Mutating an antibody Fv against a molybdopterin synthase sulfur carrier subunit

Target, the molybdopterin synthase sulfur carrier subunit from Simkania: MIKQIHIIYYALLRQERGVPEETVEFEKNTVRELFNMLKALHSFRLSESQIKVAVNSKVATWDTLLSEGDSVIFIPPVAGG

Starting Fv, heavy and light variable domains: VH: EVQLQQSGAELVKAGASVKLSCPASGLDIILHAMHWVKQRPEQGLEWIGRILVNMGSVKFDPKFQGKATITADTSSNTAYLQLSSLTSEDTAVYYCARREKGGFAYWGQGTTLTVSS VL: DIQMTQSSSSFSVSLGDRVTITCKATEDVKKYLAWYQQKPGSAPRLLISGASNLNTGVPSRFSGSGSGKDYTLSITSLQTEDVATYYCQQIKSSILTFGGGTKLEIK

Predicted structure:
């Protein structure tokens, strides 16, 4: 089943993608699979080990299963600190 | 703004093939599936299938297996529907459509295909 | 595959009527259901998604309800511009299917 997923980008990912948020359709299941697709399409430089993820405003893991209409946030590290 | 500007009407002989186009603007066909729908004169809507380019994935209603081929050209942001071995049953309006918000929110204006004997 | 049945192919209606159109699925579609309006010579227009969510720009006299296998589209106070054919569609399965349509005609 194709799922419509809302994506929110922060920091370097927002800069690399060029938009703060977007909606995509994809047919696999996990946050990791979603990110790998996006990384390939947009040539993101960061890896999953450098990024935290949230789904529907809750902290999530890379193995979290996605459903139709889910909102996914990718949170890369901030400089300094 | 999303726009689906379908190709113009076609008149084609039975037994031939035809390729209908759906250029899109305001969306990237790599990121969003494109669906095709058939409507025969005075009849209901039939979902033919869809292409999802980012996954290399095409899905058809079994009724259209062997009849329909769905492809896309990402450089022109255009989806295509090819119909083979045309018969009078293929005479119809063909729509391309895009899903958003849980339904087909965007539709092309339709391409009328007439198959002559 | 999930089949969608609209029990009436047409209704004769009067302006101002409350009209209810039904749609039944062969399997639970879990509210992954849309309703469309189509007028002759035009592409379908999305009215309702998610069984009950009114699409932008659709008049509030339209509403959708249902769950499981049984869904309805309601039109209160029917207007002249509501004379059209109405289709349901399930998007639960990887193979999408439409109902056969219900045409409204003025008496």
């Amino acid at each position: 089943m194709i799922k419509q997923i809302h994506i929110i980008y922060y920091a370097l990912l927002r800069q690399e993608r060029g938009v703060p948020e977007e909606t995509v359709e994809f047919e696999k299941n996990t946050v990791r699979e979603l990110f790998n697709m996006l990384k390939a399409l947009h040539s993101f430089r960061l890896s999953e080990s450098q990024i935290k993820v949230a789904v529907n405003s809750k902290v999530a893991t890379w193995d979290t299963l996605l459903s139709e209409g889910d909102s996914v946030i990718f949170i890369p590290p901030v400089a300094g600190g | 703004e999303v726009q689906l500007q379908q190709s113009g009407a076609e008149l084609v002989k039975a037994g031939a093939s035809v390729k209908l186009s759906c250029p899109a603007s305001g969306l990237d066909i790599i990121l969003h599936a494109m669906h095709w729908v058939k409507q025969r004169p005075e009849q209901g809507l039939e979902w033919i299938g869809r292409i999802l380019v980012n996954m290399g994935s095409v899905k058809f209603d079994p009724k259209f297996q062997g009849k329909a081929t769905i492809t896309a050209d990402t450089s022109s942001n255009t989806a295509y529907l090819q119909l083979s071995s045309l018969t009078s049953e293929d005479t119809a309006v063909y729509y391309c459509a895009r899903r958003e918000k849980g339904g087909f929110a965007y539709w092309g204006q339709g391409t009328t295909l007439t198959v002559s004997s | 595959d999930i089949q969608m049945t609209q029990s009436s192919s047409s209704f004769s209606v009067s302006l101002g009527d409350r009209v209810t159109i039904t749609c039944k699925a062969t399997e639970d579609v879990k509210k992954y259901l849309a309703w469309y309006q189509q007028k002759p010579g035009s592409a379908p227009r999305l009215l309702i998604s998610g069984a009950s969510n009114l699409n932008t720009g659709v008049p509030s006299r339209f509403s959708g309800s249902g769950s499981g296998k049984d869904y309805t589209l309601s039109i209160t106070s029917l207007q002249t511009e509501d004379v059209a054919t109405y289709y349901c569609q399930q998007i639960k399965s990887s193979i999408l299917t439409f109902g056969g349509g219900t045409k409204l005609e003025i008496k």

The site spans the target's N-terminal residues Met1, Ile2 and Gln4, a strand from Thr23 to Glu25, loop residues Glu27 and Glu68, and helical Met37 and Leu41. Heavy CDR-H1 runs along the strand, with Leu31 and Ala33 hydrogen bonding to target Glu25 through their backbones. In CDR-H2, heavy Arg50 pairs with target Glu27, and heavy Leu52 lies against target Ile2 and Glu25. CDR-H3 faces target Gln4 and Glu68, while the light chain touches Met1.

Numbering is sequential along each chain. All structures and changes in binding here are computed, not measured. Each variant is built on the current lead, initially the starting Fv, and compared with it.

1. Heavy histidine 32 goes to asparagine and heavy glutamate 100 to asparagine. His32, in CDR-H1, rests on target Thr23 and hydrogen bonds to its backbone; Glu100, in CDR-H3, only grazes target Gln4. The variant scores level with the current lead and is not kept. Asn32 makes little contact with the strand while Asn100 hydrogen bonds to Gln4, so a loss and a gain may cancel.

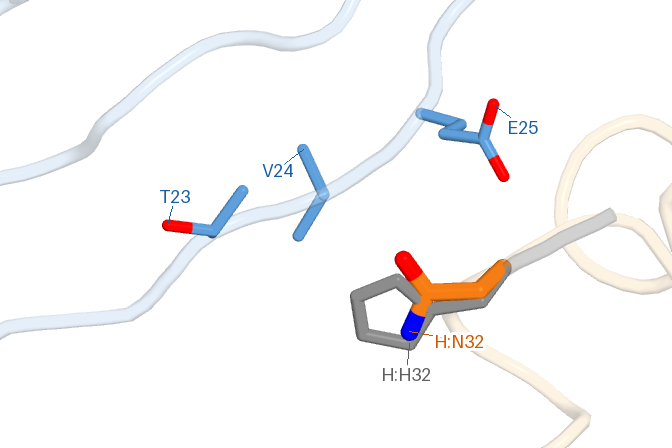
Heavy histidine 32 to asparagine beside target Thr23, Val24 and Glu25, with the old side chain gray, the new one orange and target residues blue. These views use one predicted model apiece and draw its polar contacts as dashes; some don't hold up in repeat predictions, and the text doesn't count them.

2. Heavy asparagine 54 becomes arginine, and light tyrosine 32 becomes glutamate. Asn54, in CDR-H2, hydrogen bonds to the target's Glu25 backbone and touches Met37; Tyr32, in CDR-L1, covers target Met1. This variant is expected to be a far weaker binder, and the model cannot place it reliably. Both mutations put charge against a methionine, and either could be responsible.

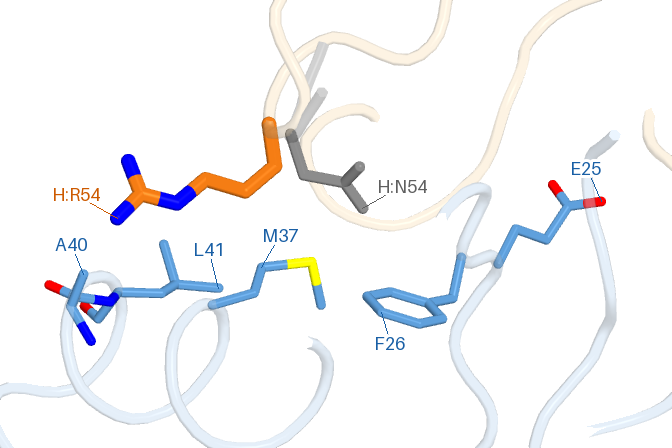
Heavy asparagine 54 to arginine, with target Glu25, Met37 and Leu41.

3. Heavy isoleucine 30, which lies against target Leu41 from CDR-H1, changes to leucine. The prediction is essentially unchanged, and isoleucine stays. Leucine makes the same contact, suggesting that either branching pattern suits this hydrophobic spot.

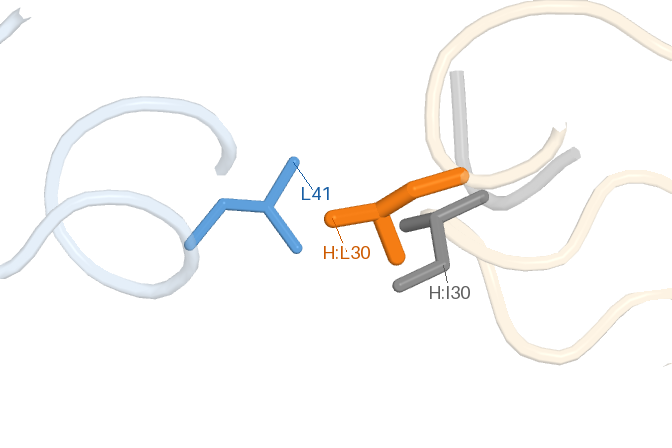
Heavy isoleucine 30 to leucine, with target Leu41.

4. Heavy lysine 101 is mutated to glycine. This CDR-H3 residue hydrogen bonds to target Gln4 through its backbone. The variant comes out ahead in the prediction and becomes the current lead. The bond survives, and heavy Arg99 now also lies against Gln4 and bonds to it through its own backbone. Removing the side chain probably lets the loop settle more closely.

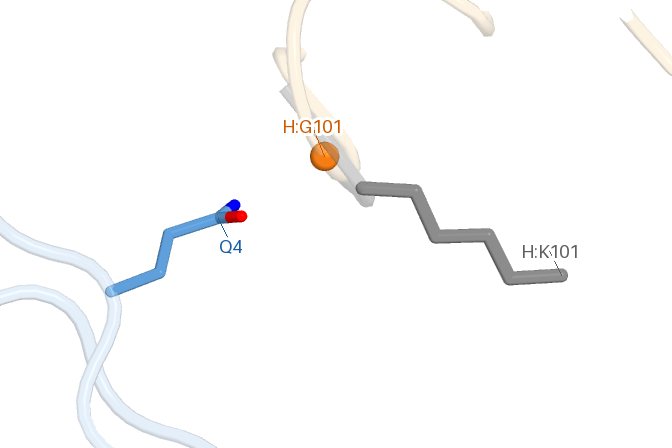
Heavy lysine 101 to glycine, with target Gln4.

5. Heavy leucine 31 goes to glutamate and heavy arginine 99 to tyrosine. Leu31 sits on target Val24 and pairs backbone to backbone with Glu25. Arg99 forms salt bridges with target Glu25 and Glu68, and also holds Gln4 and the Ile2 backbone. The variant scores far below the current lead, with no dependable docking geometry. Adding an acid while removing a base plausibly suits this acidic surface badly, though the effects cannot be separated.

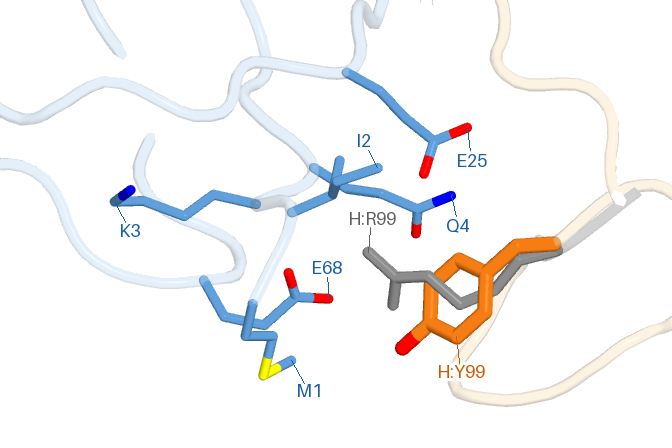
Heavy arginine 99 to tyrosine, overlaid on the earlier design's pose, with target Ile2, Gln4, Glu25 and Glu68.

6. Heavy glycine 101, whose backbone bonds to target Gln4, changes to threonine. The result is expected to be a weaker binder, so glycine stays. The bond remains and does not explain the drop. Since lysine also trails glycine, the loop may need the room or flexibility that glycine allows.

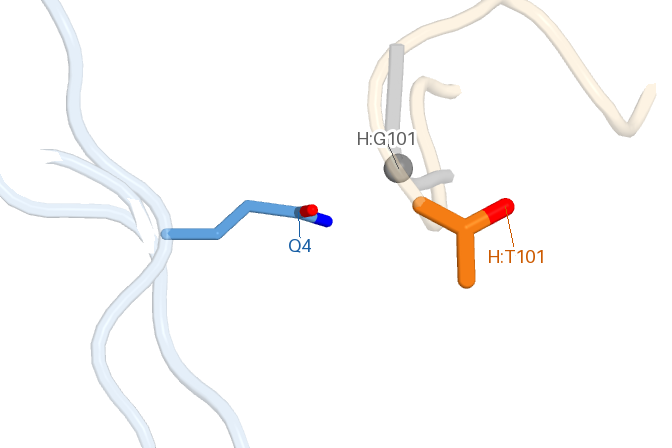
Heavy glycine 101 to threonine, with target Gln4.

7. Heavy arginine 99 is mutated to leucine, changing only the residue that links target Ile2, Gln4, Glu25 and Glu68. The variant comes out far behind in the prediction, and its placement on the target is uncertain. Leucine offers neither charge nor side-chain hydrogen bonds, which this pair of glutamates probably needs.

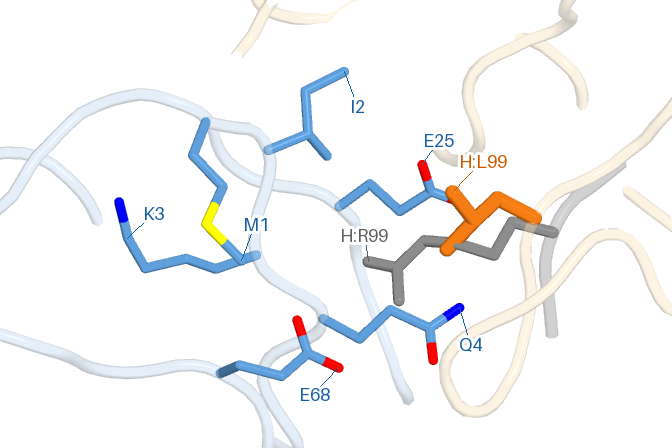
Heavy arginine 99 to leucine, with target Ile2, Gln4, Glu25 and Glu68.

8. Heavy glutamate 100 becomes lysine, and heavy glycine 102 becomes leucine. Glu100 brushes target Gln4, and Gly102 has no consistent contact. The pair scores above the current lead and is carried forward. Leu102 lies against target Glu68, while Lys100 still only brushes Gln4. Heavy Leu52 and Met55 lose contact with target Glu27, and heavy Arg99 loses its salt bridge to Glu25. Added packing, a more positive loop near an acidic surface, or both may outweigh those losses.

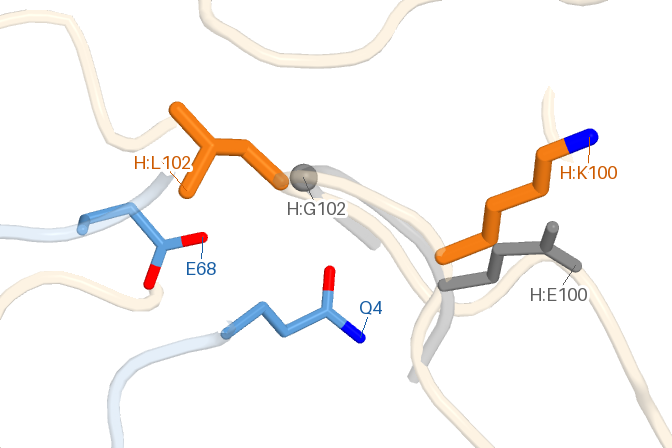
Heavy glutamate 100 to lysine and glycine 102 to leucine, with target Gln4 and Glu68.

9. Heavy arginine 99 goes to threonine. The arginine now pairs with target Glu68, rests on Gln4 and bonds to the Ile2 backbone. A much weaker binder is expected, and arginine stays. Thr99 hydrogen bonds to target Gln4 and Glu25 but lacks the Glu68 and Ile2 links, so polarity apparently cannot replace reach and charge.

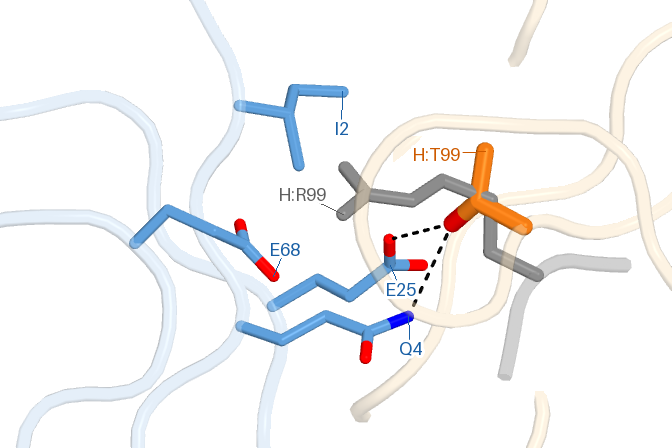
Heavy arginine 99 to threonine, with target Ile2, Gln4, Glu25 and Glu68.

10. Heavy leucine 102, lying against target Glu68, changes to isoleucine. The two score about alike, and leucine is retained. Isoleucine keeps the contact, so the exact shape seems to matter little.

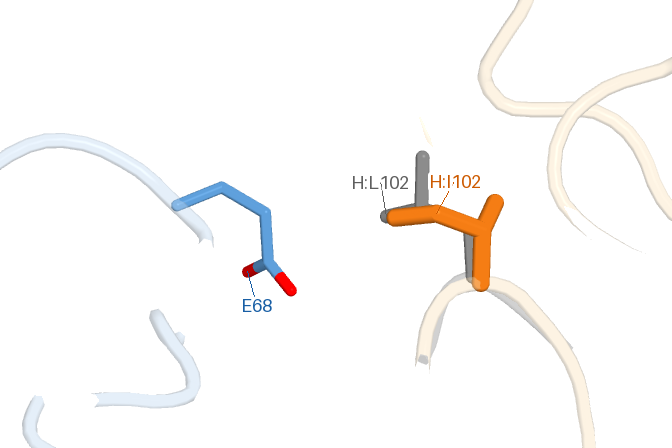
Heavy leucine 102 to isoleucine, with target Glu68.

11. Heavy asparagine 54 becomes serine, and heavy phenylalanine 104 becomes leucine. Asn54 contacts the target's Glu25 backbone and Met37; Phe104, in CDR-H3, has no regular target contact. The variant comes out even in the prediction and is set aside. Ser54 keeps Met37 but loses the hydrogen bond, and Leu104 stays off the interface. That bond looks dispensable, at least in this combination.

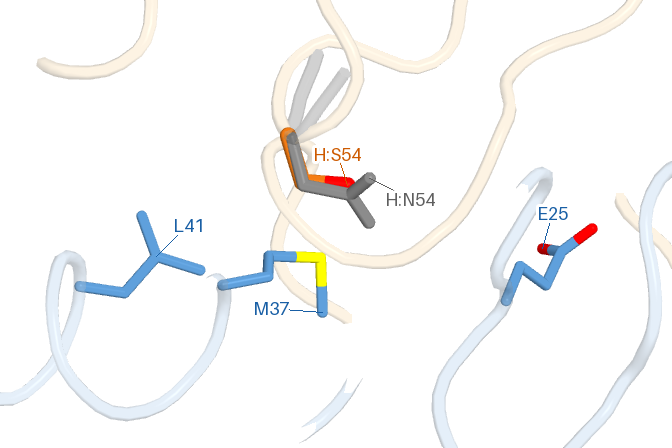
Heavy asparagine 54 to serine, with target Glu25, Met37 and Leu41.

12. Heavy serine 57, a CDR-H2 residue hydrogen bonded to target Glu27, is mutated to leucine. This scores below the current lead and is dropped. Leucine touches Glu27 but cannot bond to its carboxylate, a likely cost, and heavy Leu52 slips off target Phe26.

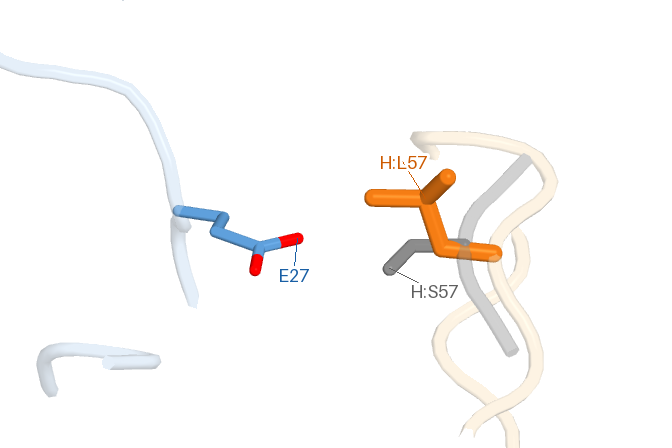
Heavy serine 57 to leucine, with target Glu27.

13. Heavy arginine 99 goes to isoleucine and heavy glycine 101 to leucine. Both contact target Gln4, and the arginine also holds Ile2 and Glu68. The prediction puts the variant far behind. Ile99 makes only a backbone bond to Gln4, which Leu101 scarcely reaches. CDR-H2 gains some packing, apparently too little to compensate. Earlier variants suggest both mutations could contribute.

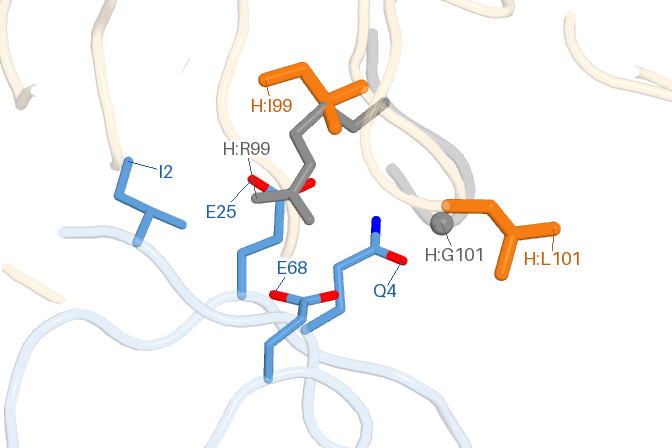
Heavy arginine 99 to isoleucine and glycine 101 to leucine, with target Ile2, Gln4, Glu25 and Glu68.

14. Heavy methionine 55 becomes aspartate, and light tyrosine 32 becomes phenylalanine. Met55, in CDR-H2, rests on target Phe26 and Lys28, and Tyr32 on target Met1. The variant is expected to be a stronger binder and takes over as the current lead. Phe32 keeps Met1, and heavy Asn54 gains target Leu41. Yet Asp55 sits near the like-charged target Glu27, and several contacts disappear, including heavy His32's bond to target Thr23. The contacts do not explain the gain, and neither mutation can be credited alone.

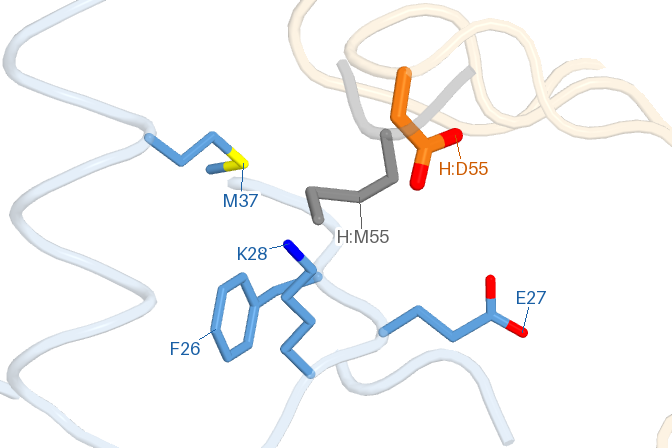
Heavy methionine 55 to aspartate, with target Phe26, Glu27 and Lys28.

15. Heavy asparagine 54 changes to leucine. The asparagine bonds to the target's Glu25 backbone and now touches both Met37 and Leu41. The variant scores far below the current lead. Leucine keeps the hydrophobic contacts without the bond. Since serine lost that bond at little apparent cost, the trouble may be a bulkier, nonpolar group against the target's polar backbone.

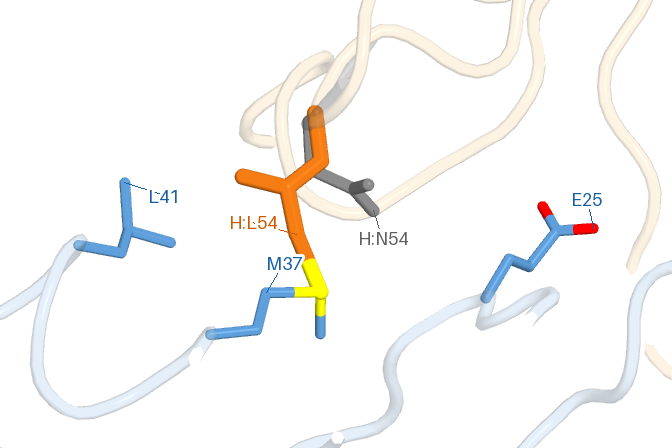
Heavy asparagine 54 to leucine, with target Glu25, Met37 and Leu41.

16. Heavy isoleucine 30, still against target Leu41, goes to threonine. This comes out far behind in the prediction, and isoleucine stays. Threonine hardly reaches Leu41, and heavy Asn54 loses that contact too. With leucine tolerated, the position appears to need hydrophobic bulk.

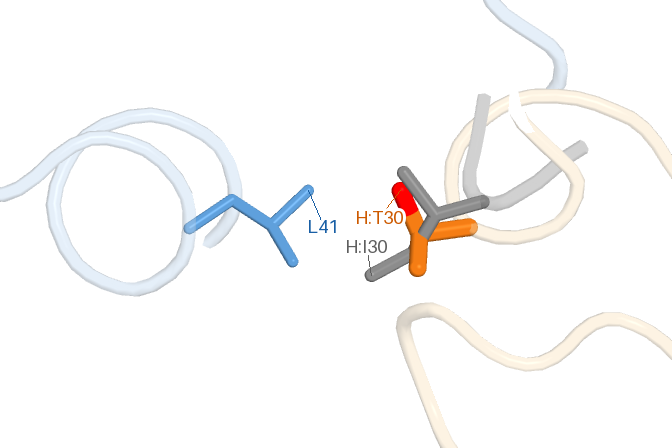
Heavy isoleucine 30 to threonine, with target Leu41.

17. Heavy histidine 32, now only skimming target Thr23 and Glu25, is mutated to phenylalanine. The variant is expected to be a stronger binder and becomes the current lead. Phe32 lies against both residues, and heavy Arg99 regains its packing on target Gln4. With histidine's hydrogen bond already gone, a larger nonpolar ring probably covers the strand better.

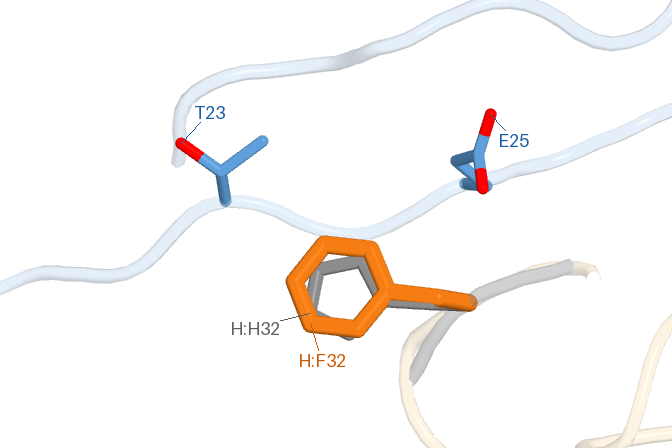
Heavy histidine 32 to phenylalanine, with target Thr23 and Glu25.

The best design overall carries heavy Phe32, Asp55, Lys100, Gly101 and Leu102, with light Phe32. It is expected to be a far stronger binder than the starting Fv, and its interface is modelled with confidence.

Its sequence: VH: EVQLQQSGAELVKAGASVKLSCPASGLDIILFAMHWVKQRPEQGLEWIGRILVNDGSVKFDPKFQGKATITADTSSNTAYLQLSSLTSEDTAVYYCARRKGLGFAYWGQGTTLTVSS VL: DIQMTQSSSSFSVSLGDRVTITCKATEDVKKFLAWYQQKPGSAPRLLISGASNLNTGVPSRFSGSGSGKDYTLSITSLQTEDVATYYCQQIKSSILTFGGGTKLEIK

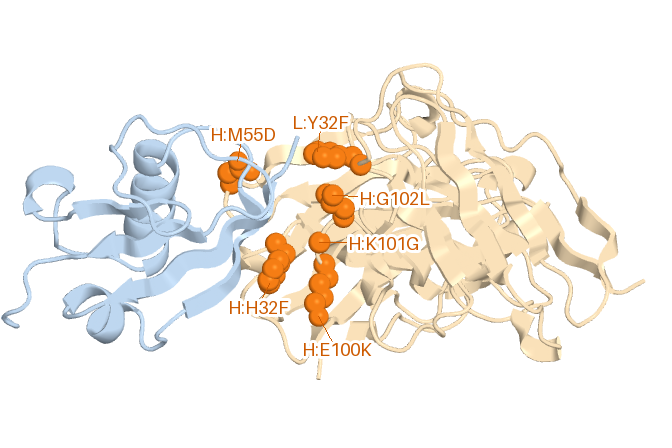
The final complex, with the target pale blue, the binder pale orange and side chains that differ from the start as orange spheres.

The predictions favor a binder that follows the target's strand through the backbones of heavy Leu31 and Ala33 and meets its acids with arginine. Heavy Arg99, bridging target Glu25 and Glu68, tolerates none of the replacements tried; heavy Arg50 pairs with target Glu27 but is never varied. Around these, they favor isoleucine or leucine at heavy 30 for target Leu41, phenylalanine at heavy 32 over the strand, a small polar residue at heavy 54, serine at heavy 57 and glycine at heavy 101. Leucine or isoleucine fits heavy 102, and an aromatic ring at light 32 covers target Met1. Heavy Lys100, Asp55 and Leu102 and light Phe32 improve the prediction only as members of pairs, so their individual value is uncertain. The changes to avoid are removing heavy Arg99, putting a small polar residue at heavy 30, placing leucine at heavy 54 or 57, and adding a side chain at heavy 101.